Side-chain substitutions in a minibinder against a halobacterial PadR-like protein

The target, a PadR-like family transcriptional regulator from Halobacteria, is represented by this sequence: MVNEDWQNSATDPVLRLLYEAGIAVSPGAITLNLQYQLERPPSRSTVTRAIEGLSDQGLITKMDPEKPYYTLTEEGEEYAEKNISV

The starting design is a 93-residue minibinder: SEDTEEEIKEYKEKYKELLKRIDDLAKEIRKRLKDSNLSDEEIEKYKKKLKFVERLLFAAEMLKHLLKRPEFLEDVRALYKILSKKVQKAEKQ

Backbone model:
Amino acid sequence: MVNEDWQNSATDPVLRLLYEAGIAVSPGAITLNLQYQLERPPSRSTVTRAIEGLSDQGLITKMDPEKPYYTLTEEGEEYAEKNISV
Amino acid sequence: SEDTEEEIKEYKEKYKELLKRIDDLAKEIRKRLKDSNLSDEEIEKYKKKLKFVERLLFAAEMLKHLLKRPEFLEDVRALYKILSKKVQKAEKQ
Repeated sequence: MVNEDWQNSATDPVLRLLYEAGIAVSPGAITLNLQYQLERPPSRSTVTRAIEGLSDQGLITKMDPEKPYYTLTEEGEEYAEKNISV
Repeated sequence: SEDTEEEIKEYKEKYKELLKRIDDLAKEIRKRLKDSNLSDEEIEKYKKKLKFVERLLFAAEMLKHLLKRPEFLEDVRALYKILSKKVQKAEKQ
């Protein structure tokens, strides 16, 4: 469910994936893996916009500024624990 | 390319070995948790370690999917490197 202006339909799936994986993952790899996990996976562009929103909120960050691999910040892990629905 | 296909084949073998190591960790931890002589502190320590190992299994599933697609070879290299280090750390604990 999308409740905030910075969110879209991919926000929750991306957050869950990064939380469960516990490692940094590229946008392409995120998109691919959501295609295996979900019946109606988000498009790459929707995933990219979700990543931008999560990053703007300080919930995810690049592990290395020069490489496009994203991981949860401490705030992002707390957010995921409060807001991931079952 | 033939070089890319060979590297993917090598990572598929590395993946199989890594998955076995993760499975062995999970089995050992579950066996330890069935021991009736554990203190409450030991139980919580093993539960935390089991959760960590279960996240390694999730990451291994992602690696499996990436290995199916040659265009993700760079992601495979990066993920395997990180995952391998985390598995080694878990084995030392």

The site on the target combines helical residues (Leu17, Tyr19 to Ala21, Gly28, Ala29, Leu32, Asn33, Tyr36 and Gln37), a loop from Gly22 to Ser26, and the strand residue Tyr69. The binder meets it with helices 2 and 3 and the loop between them. All structures and binding effects described here are predicted, not measured. Substitutions always refer to the binder, and each mutant is compared with the template, the best design up to that point.

1. F58L+R69D+E74Y greatly reduces predicted binding. In helix 2, Phe58 lies across target Leu17, Glu20, Ala21 and Gln37, whereas the smaller leucine reaches only Glu20. In the binder's loop, aspartate loses the contact of Arg69 with target Leu32, while position 74 in helix 3 stays marginal. Lost packing is a plausible cause, although no substitution is isolated.

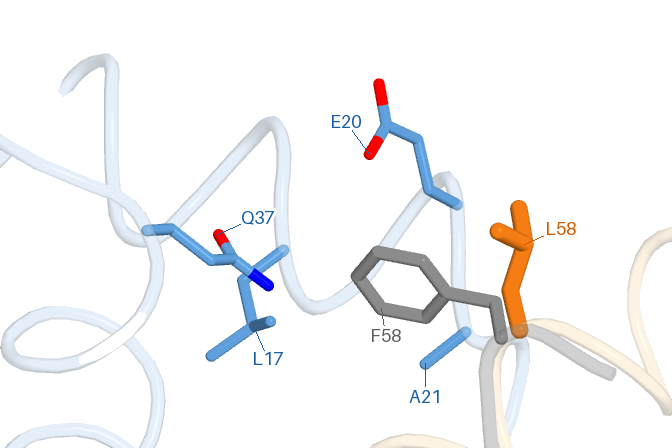
F58L beside target Leu17, Glu20, Ala21 and Gln37, with the old side chain gray, the new one orange and target residues blue. Dashes in these pictures mark polar contacts in a single prediction; the description keeps to bonds found in a majority of the models.

2. With D75A alone, predicted binding is sharply reduced, and the complex cannot be modelled reliably. Asp75, in helix 3, hydrogen-bonds to Ser26 in the target loop. Alanine has no side-chain group to accept that bond, which suggests that this polar contact helps to anchor the binder.

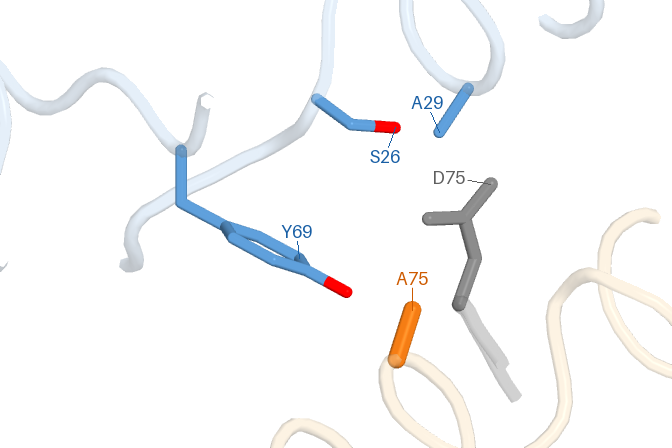
D75A with target Ser26, Ala29 and Tyr69.

3. The mutant F58M+L66H+F72M shows a large reduction in predicted binding and has no dependable placement. It replaces the rings of Phe58 and Phe72, the latter lying against target Gly28 and Leu32, with flexible chains. It also puts a polar ring where Leu66 meets target Ala29. Any of these changes could disrupt the nonpolar fit.

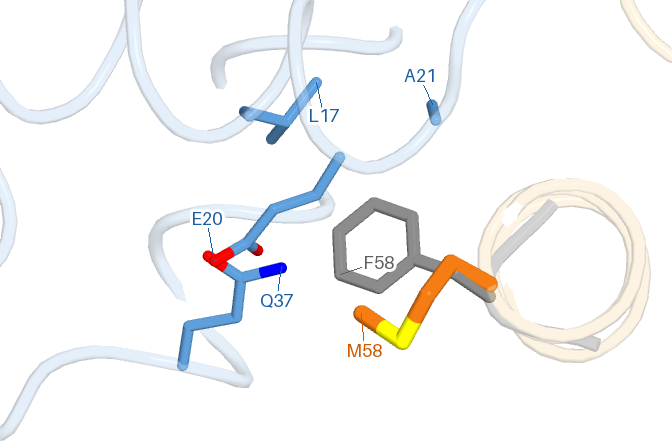
F58M with target Leu17, Glu20, Ala21 and Gln37.

4. F58Y+A59F reduces predicted binding. Tyr58 gains a hydrogen bond to target Gln37 and retains Glu20 and Ala21, but loses Leu17. Next to it in helix 2, Ala59 only grazes target Ala21, whereas phenylalanine rests against Ile23. Adjacent large rings may crowd the interface, though this mutant cannot separate their effects.

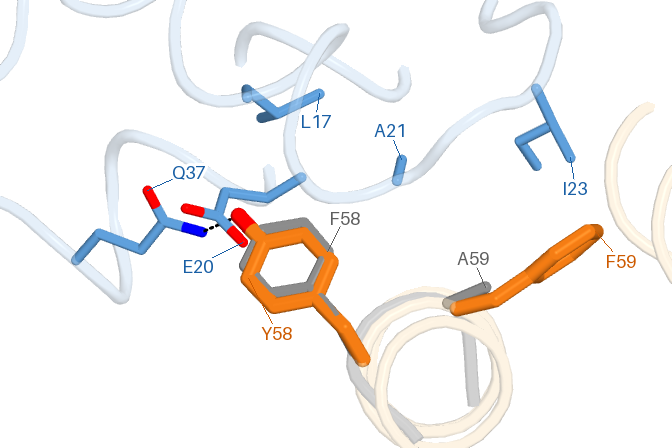
F58Y+A59F with target Leu17, Glu20, Ala21, Ile23 and Gln37.

5. Predicted binding is strongly reduced by L66F, which leaves the binder's position uncertain. Leu66, in helix 2, sits against the small methyl group of target Ala29. Phenylalanine is also hydrophobic, so the likely difficulty is shape, with too little room for a rigid ring.

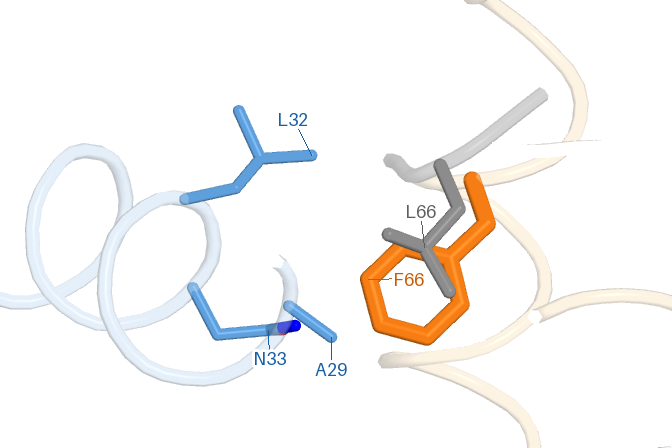
L66F with target Ala29, Leu32 and Asn33.

6. D75Y also reduces predicted binding greatly, and no reliable complex emerges. Tyrosine can form hydrogen bonds, but its hydroxyl lies much farther from the backbone than the carboxylate of Asp75. Together with the alanine result, this suggests that target Ser26 calls for a short polar partner.

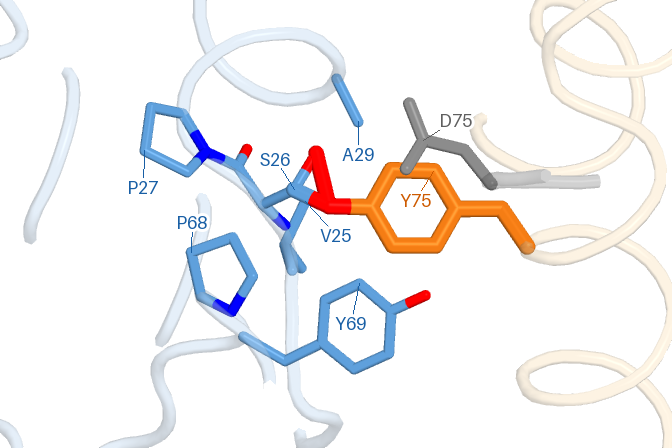
D75Y with target Ser26 and nearby Val25, Pro27, Ala29, Pro68 and Tyr69.

7. For E61R+L66T+F72K, predicted binding is reduced. Position 61 in helix 2 only brushes target Asn33 with either side chain. Thr66 gives up the contact with target Ala29 and just skims Leu32 and Asn33. Lys72 loses the packing against target Gly28 and Leu32 and brings its positive charge near target Arg44. Poorer packing and repulsion may both contribute, despite a new contact between binder Asp75 and target Ala29.

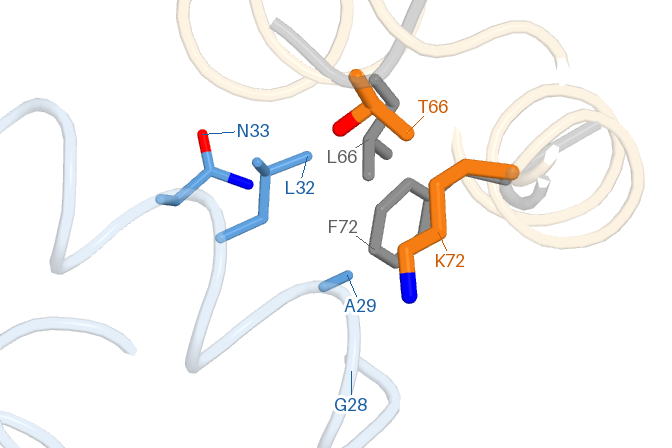
F72K+L66T with target Gly28, Ala29, Leu32 and Asn33.

8. F58Y+H65N improves predicted binding, and the mutant becomes the template. Tyr58 hydrogen-bonds to target Gln37, this time while still covering Leu17, Glu20 and Ala21. Farther along helix 2, Asn65 keeps the histidine's contact with target Tyr36 and adds a hydrogen bond to Asn33. Binder Arg55 also comes to rest against target Glu20. Both substitutions add polar bonds while preserving packing, a plausible basis for the gain, but their shares are unknown.

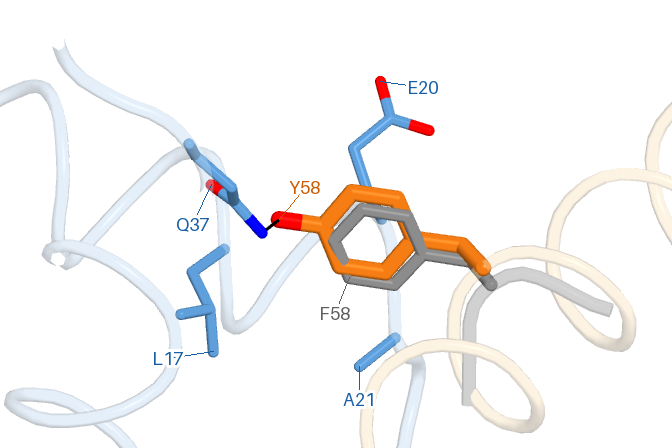
F58Y with target Leu17, Glu20, Ala21 and Gln37.

9. On the new template, Y58L+D75V brings a large reduction in predicted binding, with no well-defined arrangement of the partners. Neither aliphatic side chain can reproduce the hydrogen bond it replaces, from Tyr58 to target Gln37 or from Asp75 to target Ser26. The result agrees with earlier losses at both positions without distinguishing between them.

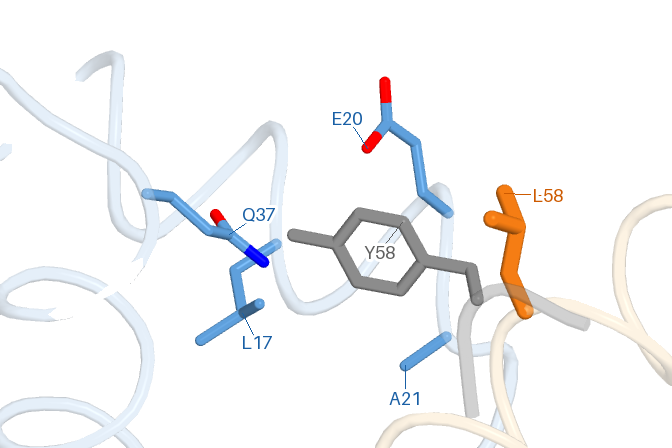
Y58L with target Leu17, Glu20, Ala21 and Gln37.

10. Predicted binding is likewise much reduced with Y58L+N65T. Leu58 again reaches only target Glu20, giving up Leu17, Ala21 and the bond to Gln37. Thr65 lies against target Leu32, Asn33 and Tyr36 but lacks the hydrogen bond to Asn33. Its broader contact apparently does not make up for these losses.

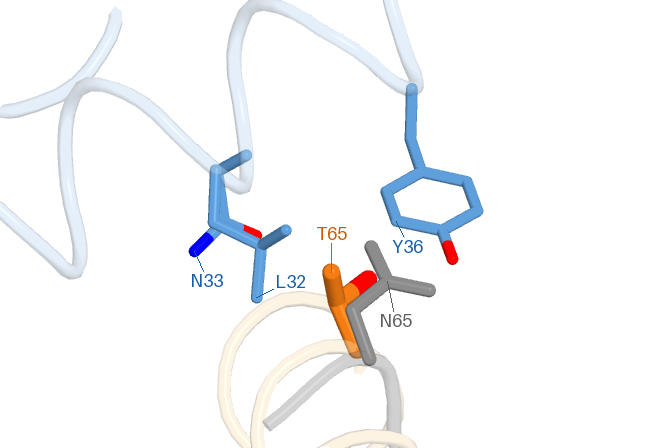
N65T with target Leu32, Asn33 and Tyr36.

11. L66Y+E74S severely reduces predicted binding, and the docking becomes uncertain. Binder Glu74 makes only glancing contact with target Tyr69, so suspicion falls mainly on the ring introduced opposite target Ala29. That inference fits L66F, although an effect of the serine cannot be excluded.

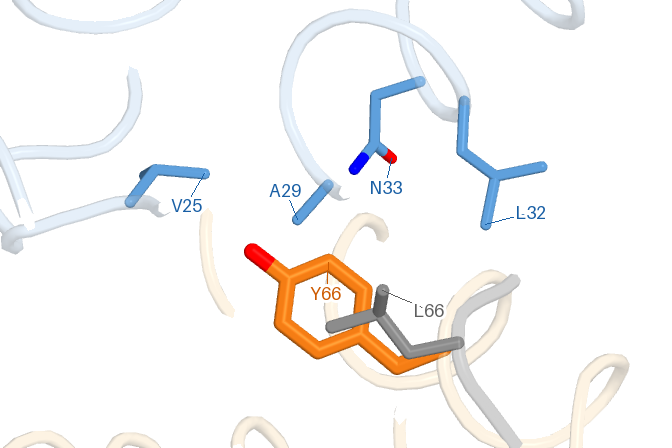
L66Y with target Val25, Ala29, Leu32 and Asn33.

12. With A59V+E74R+L79R, predicted binding is greatly reduced and no trustworthy complex is obtained. Ala59 and Glu74 are marginal contacts in the template, but Leu79, in helix 3, rests against target Ile23. A charged arginine at this hydrophobic contact is the likeliest cause, though it is not tested alone.

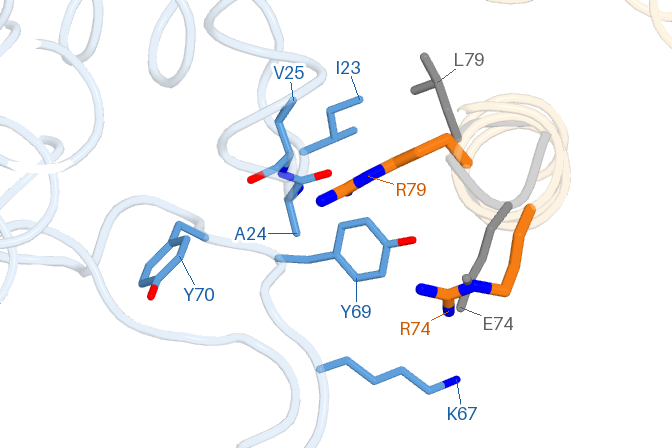
L79R+E74R, laid onto the template's pose, with target Ile23, Ala24, Val25, Lys67, Tyr69 and Tyr70.

13. The single substitution K68I reduces predicted binding. Lys68, at the end of helix 2, lies against target Tyr36, which isoleucine hardly reaches. The long methylene chain of lysine probably spans a gap that a shorter, branched side chain cannot, however hydrophobic it is.

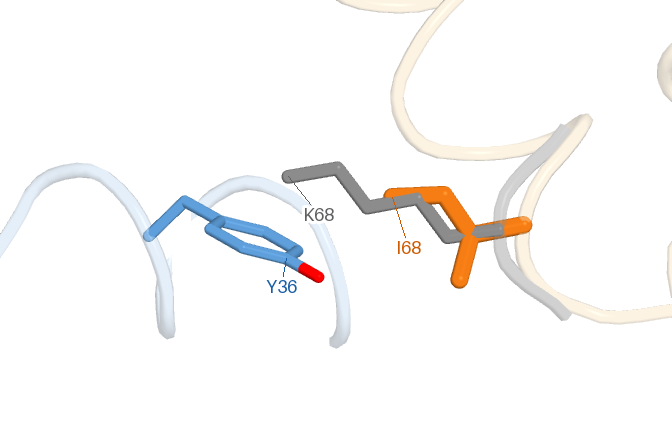
K68I with target Tyr36.

14. Predicted binding is improved by L79I, which is carried into the template. Leucine and isoleucine both contact target Ile23, so the contacts do not explain the gain. Moving the branch closer to the backbone may give a closer fit at the same size and hydrophobicity.

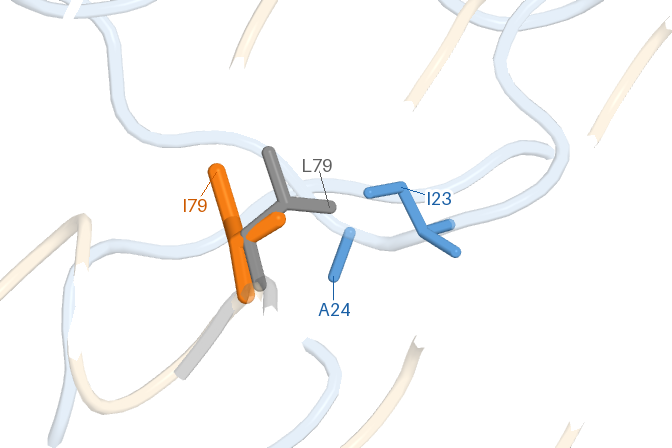
L79I with target Ile23 and Ala24.

15. E44R+R55N+I82A improves predicted binding, and all three substitutions are retained. In helix 2, Arg55 of the template only skirts target Tyr19, Glu20 and Ala21, whereas the shorter asparagine hydrogen-bonds to the backbone of Tyr19 and Glu20. In helix 3, Ala82 largely gives up the isoleucine's contact with target Ile23, but binder Ala59 now settles against that residue. Binder position 44 has no persistent target contact before or after. The backbone bonds are an attractive explanation, but their contribution is not isolated.

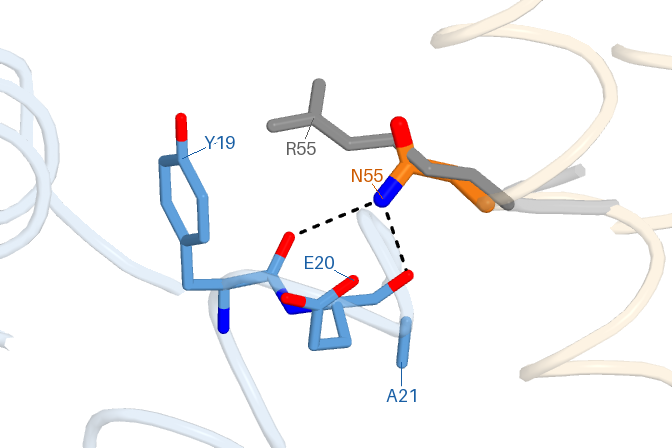
R55N with target Tyr19, Glu20 and Ala21.

16. A59V+R69E+A78V leaves predicted binding essentially unchanged, so the template stands. Val59 touches target Ala21 as well as Ile23. Binder Glu69 meets target Leu32 as arginine does, and Val78 in helix 3 keeps the alanine's contact with target Tyr69. Binder Met62 trades target Ile23 for Val25, while Lys68 and Asp75 gain contacts with target Tyr36 and Ala29, respectively, to no net benefit.

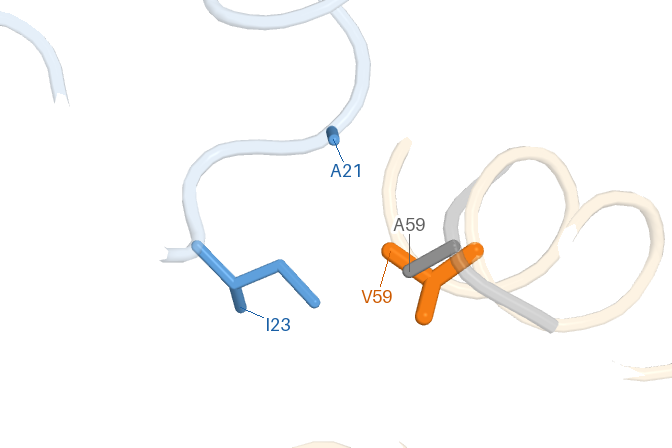
A59V with target Ala21 and Ile23.

17. Predicted binding is also about unchanged with A59V+A78V, which is not adopted. The valines make the same contacts as before, and binder Asp75 adds contact with target Ala29 and a hydrogen bond to Tyr69. Binder Met62 gains target Val25 but loses Ala21 and Ile23, so the extra bulk seems mostly to redistribute packing. Comparison with mutant 16 suggests that reversing the charge at binder position 69 matters little in this background.

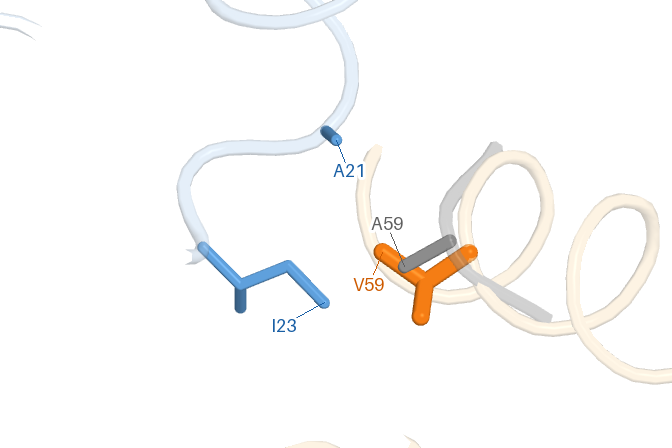
A59V with target Ala21 and Ile23.

The best design overall is mutant 15, which carries E44R+R55N+F58Y+H65N+L79I+I82A relative to the start: SEDTEEEIKEYKEKYKELLKRIDDLAKEIRKRLKDSNLSDEEIRKYKKKLKFVENLLYAAEMLKNLLKRPEFLEDVRAIYKALSKKVQKAEKQ

Its predicted binding is greatly improved over that of the starting design, and its interface is modelled with confidence.

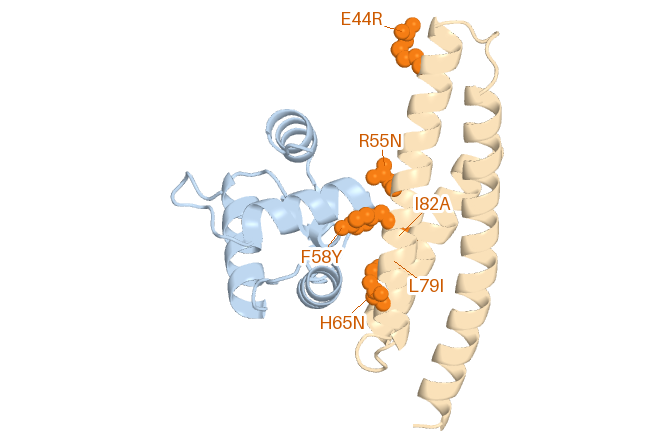
The final complex, with the target pale blue, the binder pale orange and side chains that differ from the start as orange spheres.

For this target, the predictions favor closely fitted nonpolar contacts accompanied by well-placed hydrogen bonds. Binder position 58 suits an aromatic ring over target Leu17, Glu20 and Ala21, with tyrosine also bonding to Gln37. Short polar side chains supply further bonds: binder Asp75 to target Ser26, Asn65 to target Asn33, and Asn55 to the target backbone at Tyr19 and Glu20. The favored nonpolar contacts are Leu66 against target Ala29, Phe72 against target Gly28 and Leu32, and Ile79 against target Ile23. Binder Met62, spanning target Leu17, Ala21, Ile23 and Asn33, also contributes to the modelled interface. So do Lys51, in a salt bridge with target Glu20, and Lys86, beside target Gly22 and Ile23, although none of these is tested by substitution.

Binder positions 59 and 78 accept alanine or valine, and a long side chain appears useful at 68 and 69. The predictions argue most directly against replacing Asp75, placing a ring at 66 or putting isoleucine at 68. On the weaker evidence of combined substitutions, they also disfavor a nonaromatic residue at 58, a large ring at 59, and positive charge at 72 or 79.